# Substitutions at the interface of a minibinder and FlhD

The starting design is a 92-residue minibinder that sits mainly with its second and third helices against FlhD, a flagellar transcriptional regulator from Pseudomonadota.

Target sequence: MIDIISLNRQFLIMAREAASSKSGELVTGLSRQVLEKLATLSVDQIDVIAKQSGVSLFRLRLTEAEVDRLLNLDGARRQSYLLNVLSVEDR

Starting binder sequence: SPILPYLLPKERESVEKLMEIRREMKKLRRTLEVERAIQLTETVIDAVISVSFILQSLSPEEREDAQRIFQPFADRAIAILRKILRALEAQQ

A model of the two together, with the target as the first chain:
């Protein structure tokens, strides 16, 4: 079996730390509400979630098309595009 | 890889390591387990790339804080994927 449990555990550990950061939503791709919920969980509860998931819990924030677009923009336009794209909750 | 020059140094280094792991996995006999490992590695690569662009949208202070949060995950993910690779190699 692929050890996705270990990756999910590490992602959830990162997400708990991200709850205390203004950048946490952007870094994790999780909503503030979910981050705040994860921050209330013990290590044992994190382990339960990681073990129960048969799929990756982490997500890409950017699609392939968005990456291609970013490669073709200059610095200022790239930053503006990225902020706009990432402000859309459900991409 | 054409994306590497556009990444911040720490994320570039992580992506380079992940791409090497992916290359080694692709040399193995292609079982379902190997295919899933490659897909997982690609997902981590895409996540690191995405984070690098996100970091570039942040102020220097916010970027440092975000890197403090993300880099331990990237490092641990690389270590985990290397262990998966070694286990798959032993099964060949």
């Amino acid at each position: 079996m692929i050890d996705i449990i270990s990756l999910n555990r590490q992602f959830l550990i990162m997400a708990r730390e991200a709850a205390s950061s203004k950048s946490g939503e952007l870094v994790t791709g999780l909503s503030r509400q979910v981050l705040e919920k994860l921050a209330t969980l013990s290590v044992d509860q994190i382990d339960v979630i990681a073990k129960q998931s048969g799929v990756s819990l982490f997500r890409l924030r950017l699609t392939e098309a968005e990456v291609d677009r970013l490669l073709n923009l200059d610095g200022a336009r790239r930053q503006s595009y990225l902020l706009n794209v990432l402000s859309v909750e459900d991409r | 890889s054409p994306i590497l020059p556009y990444l911040l140094p720490k994320e570039r280094e992580s992506v380079e390591k992940l791409m090497e792991i992916r290359r080694e996995m692709k040399k193995l006999r292609r079982t379902l387990e190997v295919e899933r490992a490659i897909q997982l590695t690609e997902t981590v690569i895409d996540a690191v790339i995405s984070v690098s662009f996100i970091l570039q949208s942040l102020s220097p202070e916010e970027r440092e804080d975000a890197q403090r949060i993300f880099q331990p995950f990237a490092d641990r993910a690389i270590a985990i994927l290397r262990k998966i690779l070694r286990a798959l190699e032993a099964q060949q």

Every structure and binding outcome here is computed, not measured.

Binder helix 2 runs along a largely hydrophobic stretch that includes target L7, F58, L62 and L82. Helix 3 lays I69, F70 and F73 around target M14, and its R68 forms a salt bridge with target E17. The binder's N-terminal loop reaches target V67 and L71. Each variant is built on the current lead, initially this design, and compared with it. Substitutions always refer to the binder.

## The edges of the interface

The Y6Q, A66Q variant's predicted affinity stays about level with the starting design. Binder Q6 keeps the tyrosine's contact with target L71 and adds a hydrogen bond to target R78. Binder Q66 fits more closely against target S23 and V27 than alanine does and hydrogen-bonds to target S21. However, binder D65 loses its bond to that serine, so the changes may offset each other. Neither is kept.

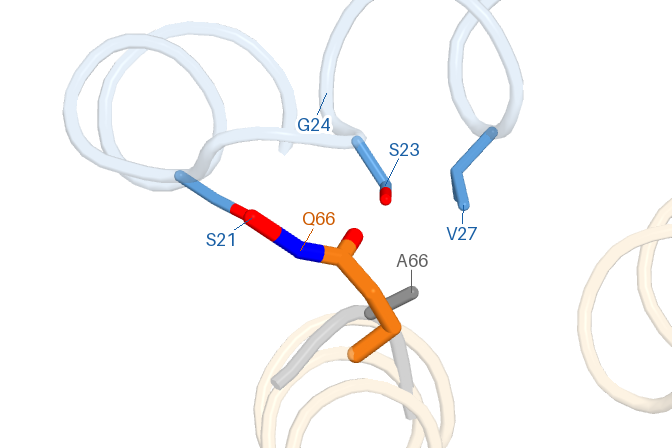
A66Q near target S21, S23 and V27, with the old side chain gray, the new one orange and target residues blue. Dashes in these pictures mark polar contacts in a single prediction; the text goes by what most predictions agree on, which may be fewer bonds.

Here is the call for R36L with E62N: predicted binding is flat. Binder L36 grazes target I2, where arginine has no lasting contact, and binder 62 stays on the fringe of target S23. Both seem too peripheral for these substitutions to matter, and the lead is unchanged.

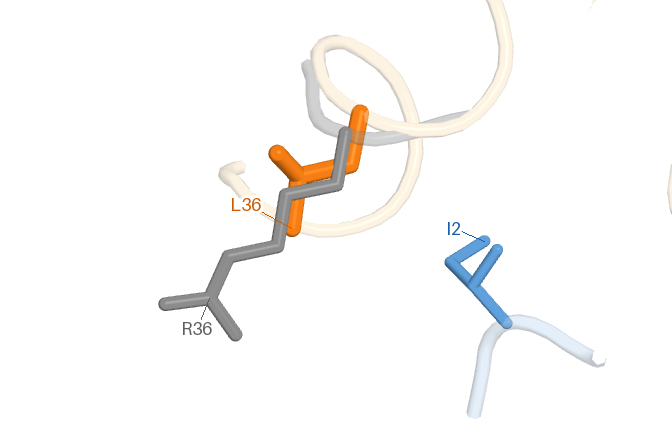
R36L beside target I2.

## Helix 3 around target Q10, and its helix 2 neighbours

Flag on R76A: a large predicted affinity gain. Arginine and alanine both rest against target Q10, so the contacts alone don't explain it. A plausible reading is that a long, charged side chain is costly to confine and desolvate here, while alanine fits easily and favors the helix. This variant becomes the current lead.

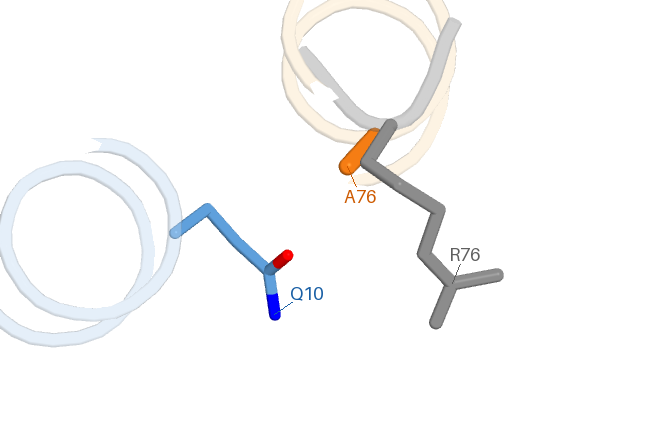
R76A beside target Q10.

F53S with F73H is a large loss for predicted binding. In the lead, binder F53 meets target L70, and binder F73 nestles among target Q10, F11, M14 and F58. The variant cannot be placed reliably on the target. Making both hydrophobic sites more polar is the likely cause, though their shares can't be separated. It is dropped.

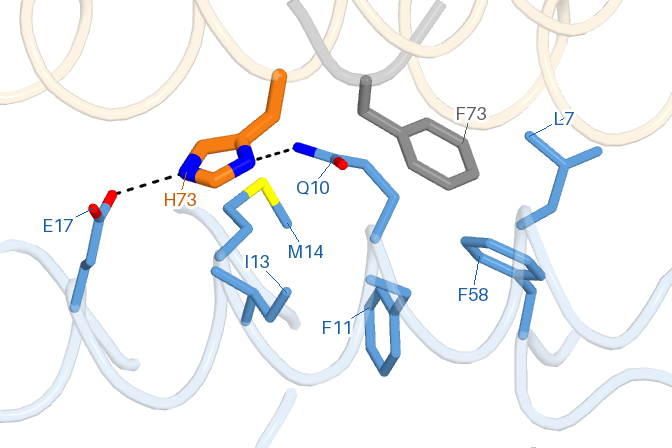
F73H with target Q10, F11, M14 and F58.

The R36L, A76R variant's modelled affinity sinks far below the current lead. Binder 36 only brushes target I2 either way, and binder 76 still meets target Q10. Since R36L was part of a neutral pair and A76R reverses a large gain, the restored arginine is the likely culprit. Alanine stays.

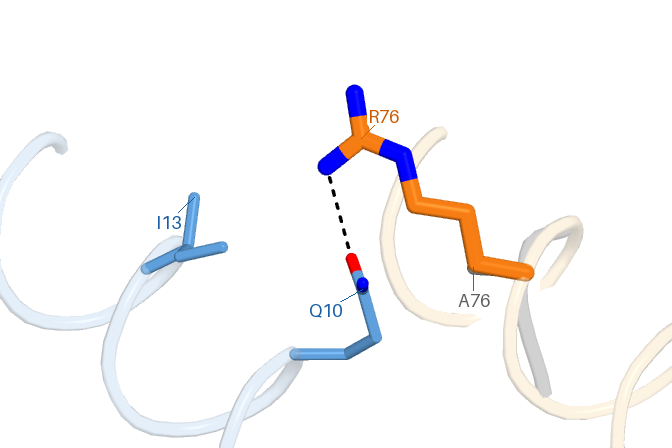
A76R near target Q10 and I13.

For L40I with A76R, the call is that predicted binding is down. Binder 40 trades target L7 for target I2 and I4. Binder R76 now hydrogen-bonds to target Q10, which apparently doesn't repay the cost of the arginine. The effect of L40I alone is unresolved, and neither substitution carries forward.

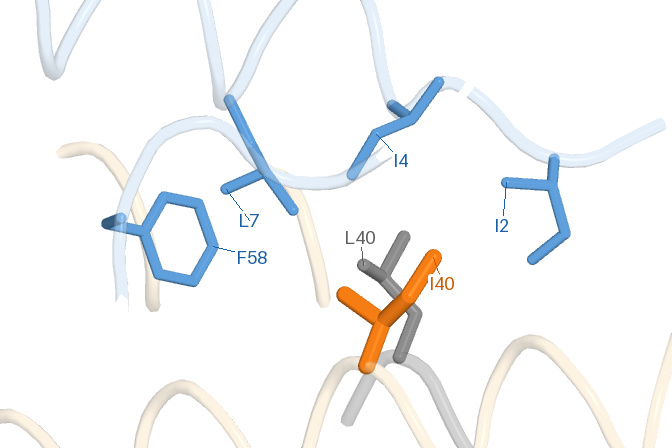
L40I among target I2, I4, L7 and F58.

Flag on F73L: a large predicted affinity loss. The phenylalanine's seat among target Q10, F11, M14 and F58 gives way to an uncertain binding arrangement. This variant isolates binder position 73 and suggests that hydrophobicity alone is insufficient. Leucine probably lacks the reach and flat face that suit the target's aromatic rings and methionine. The lead keeps F73.

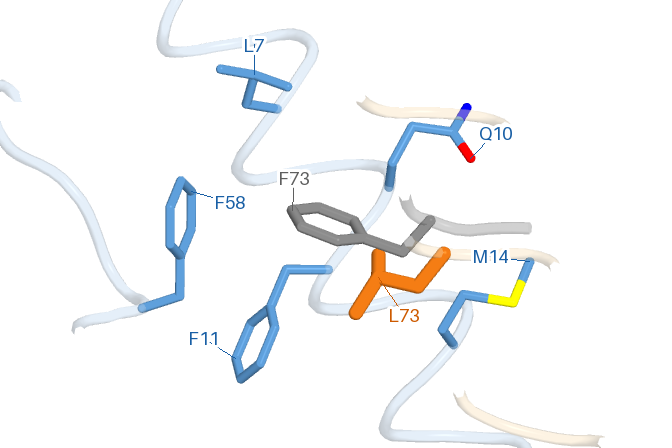
F73L with target L7, Q10, F11, M14 and F58.

## The N-terminal loop and the faces of both helices

Y6Q with R36Q is a gain for predicted binding. Binder Q6 again holds target L71 and adds a hydrogen bond to target R78, while binder Q36 settles against target I2, which arginine only skims. Elsewhere, binder A47 picks up target F58, and target L7 passes from binder I80 to F73. Neither substitution is isolated, although the earlier neutral pair containing Y6Q hints that R36Q contributes. Both enter the current lead.

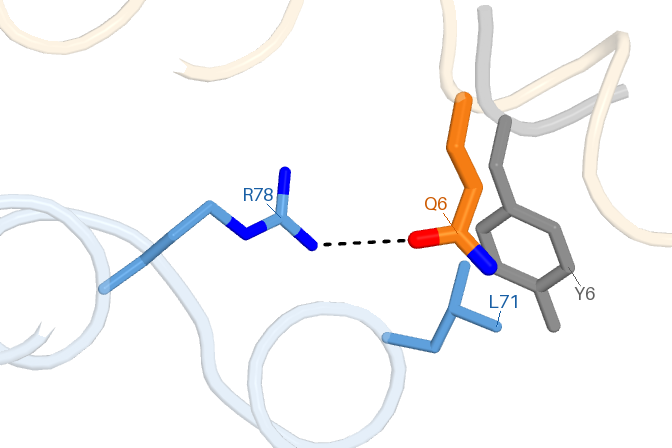
Y6Q beside target L71 and R78.

The S50M, V51W variant's expected affinity falls below the current lead. Binder W51 engages target V27 more fully than valine does, but M50 gives up the serine's contact with target L62. Binder F70 also loses target M14 and V27, and binder I54 loses target L82. The added bulk seems to disturb neighbouring packing, and the pair is discarded.

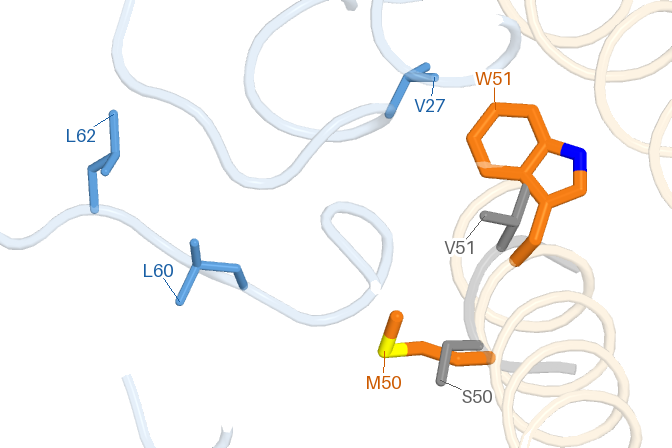
S50M and V51W near target V27, L60 and L62.

Here is the call for F53M with F73V: predicted binding is sharply down. The lead has F53 against target L70 and R78 and F73 in its pocket by target F11, whereas the variant has no dependable placement. Valine is even smaller than leucine, so F73V could account for this, leaving the effect of F53M unknown. Both phenylalanines stay.

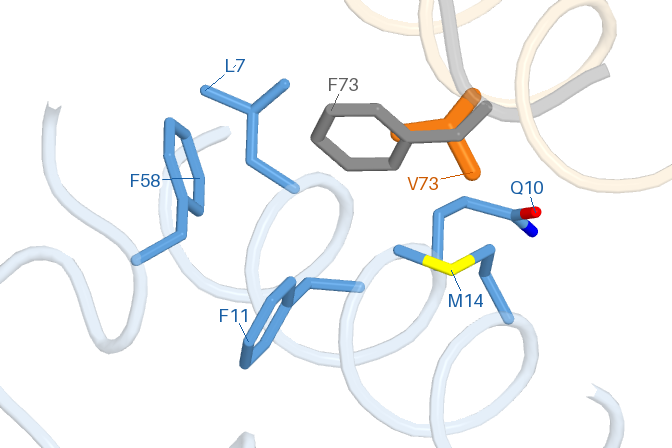
F73V with target L7, Q10, F11, M14 and F58.

Flag on Q6S: a predicted no-op for affinity. The shorter serine hardly reaches target L71 or R78 and loses the glutamine's hydrogen bond. That bond therefore appears to be worth little, as is common where water can take its place. The lead retains Q6.

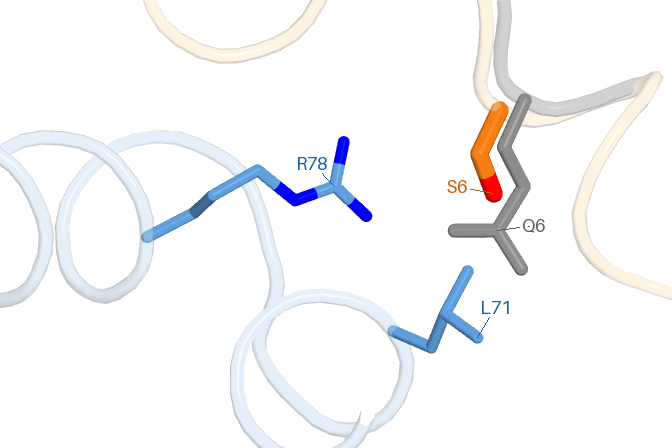
Q6S beside target L71 and R78.

V51I with S57T is predicted to be binding-neutral. Binder I51 firms up a faint contact with target V27, and binder T57 adds target L82 while keeping target Q79. An extra carbon at each site seems tolerated, but more contact brings no evident benefit. Neither is adopted.

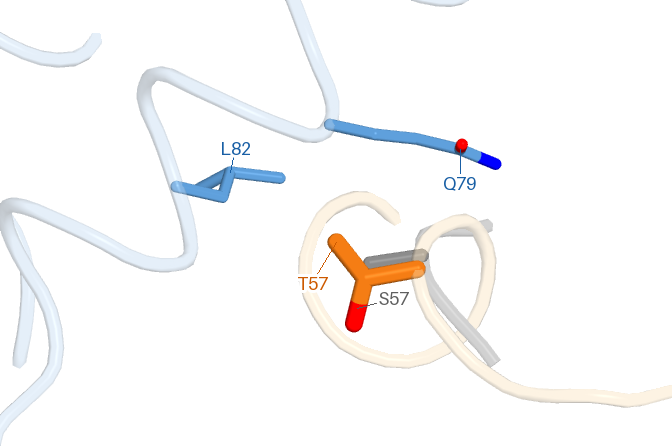
S57T beside target Q79 and L82.

The F73I, A77L variant's computed affinity drops far below the current lead. It removes the ring from the pocket by target F11 and enlarges binder A77, which lies just within reach of target L7. With no trustworthy arrangement, there are no new contacts to interpret. Losing the ring is probably enough, though crowding from binder L77 may add to it. The lead stands.

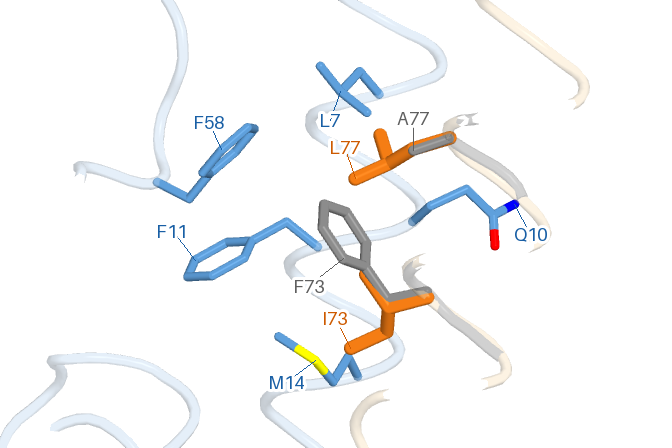
F73I and A77L, laid onto the earlier design's pose, with target L7, Q10, F11, M14 and F58.

The call for S50Q with F70L is that predicted binding is down. Binder Q50 keeps target L62 and adds a hydrogen bond to the backbone of target R61. Binder L70 holds target V27 but loses target M14, which binder I69 now touches. As in the S50M, V51W variant, a larger residue at binder 50 coincides with lost packing at binder 70, so either could be responsible. The pair is not kept.

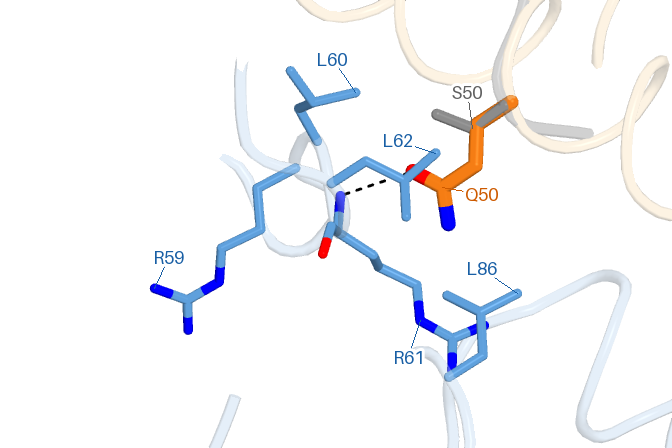
S50Q near target L60, R61 and L62.

Flag on D46Q with L58M: little expected change in affinity. Binder 46 lies against target L60 whether charged or neutral. Binder M58, in the loop after helix 2, makes fuller contact with target S23 and L26 than leucine does, perhaps at the cost of ordering a flexible side chain. The lead is unchanged.

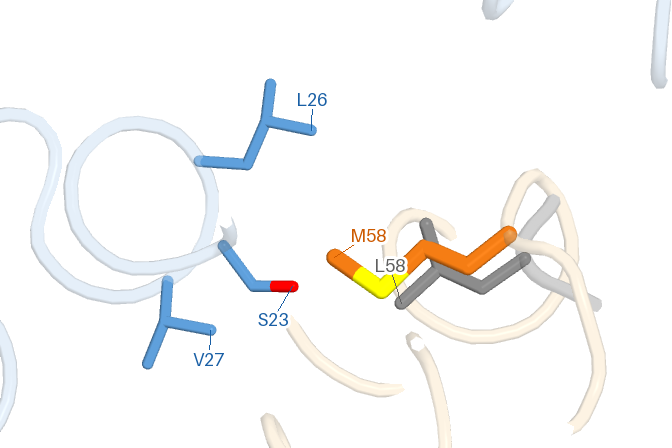
L58M near target S23, L26 and V27.

L40F with F73W is a large loss for modelled binding. Binder F40 keeps target L7 and exchanges target I2 for I4 and F58. Binder W73 meets the same target residues as phenylalanine. However, binder F70 loses target M14, binder S57 loses target Q79, and binder E33 loses target M1. The bigger rings may wedge the surfaces apart, though neither can be blamed alone. Both are dropped.

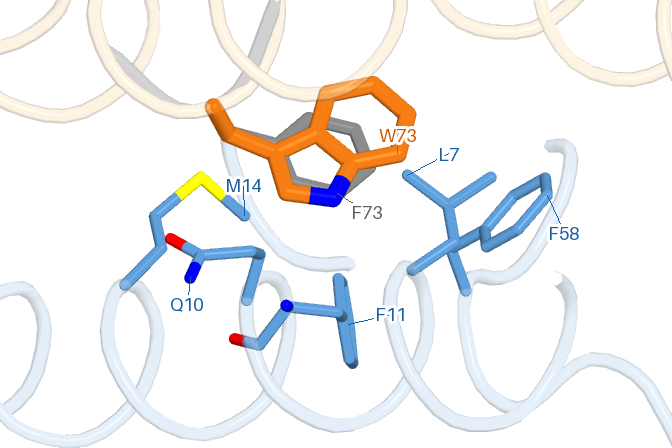
F73W among target L7, Q10, F11, M14 and F58.

The T43E, I84K variant's predicted affinity rises above the current lead. Binder 43 swaps contact with target F58 for a hydrogen bond to target S56, a suitable partner for a carboxylate. Binder K84 has no persistent contact, where isoleucine grazes target I2 and D3, and lysine may simply suit that exposed spot. Binder V44 and I80 gain target L7, while binder Q6 and E33 lose their hydrogen bonds to the target. The credit can't be divided, and both substitutions are kept.

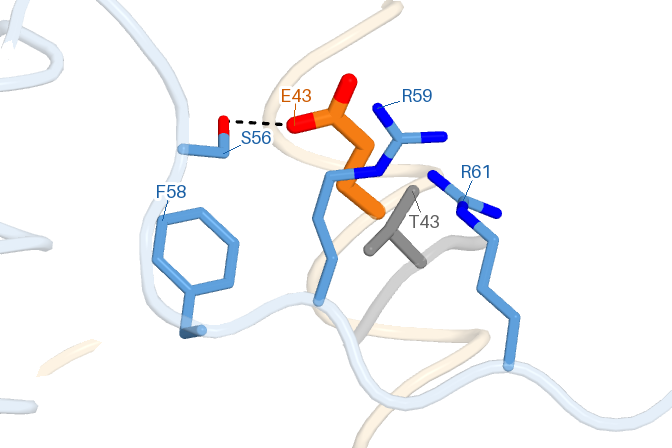
T43E near target S56, F58, R59 and R61.

## The whole interface

The best design overall carries Y6Q, R36Q, T43E, R76A and I84K. It is predicted to bind far better than the start, with a confidently modelled interface.

Final binder sequence: SPILPQLLPKERESVEKLMEIRREMKKLRRTLEVEQAIQLTEEVIDAVISVSFILQSLSPEEREDAQRIFQPFADAAIAILRKKLRALEAQQ

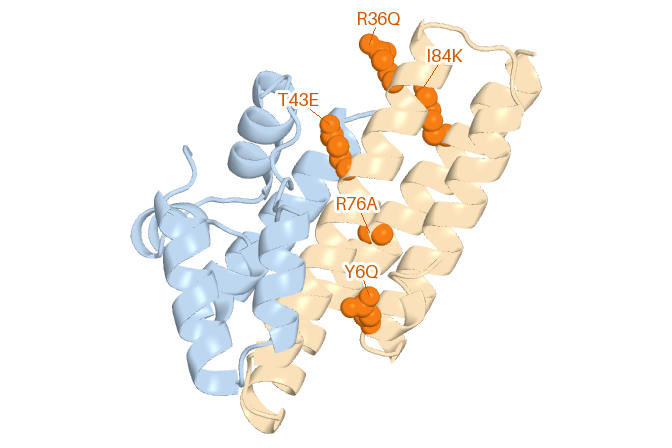
The final complex, with the target pale blue, the binder pale orange and side chains that differ from the start as orange spheres.

The predictions favor phenylalanine at binder 73, seated among target Q10, F11, M14 and F58, and alanine at binder 76. Binder L40, V44, F53, I54, I69, F70 and I80 supply the surrounding hydrophobic surface, though none is tested alone. Polar contacts finish the edges: binder E43 with target S56, binder D65 with target S21, and binder R68 with target E17. Glutamine at binder 36 and lysine at 84 are favored as members of pairs, while binder 6, 46, 57, 58 and 62 appear tolerant.

The predictions argue against replacing binder F73, putting arginine at 76 and, less certainly, adding bulk at 50 or shrinking F70. They favor preserving the fit of the hydrophobic core over collecting extra contacts at the rim.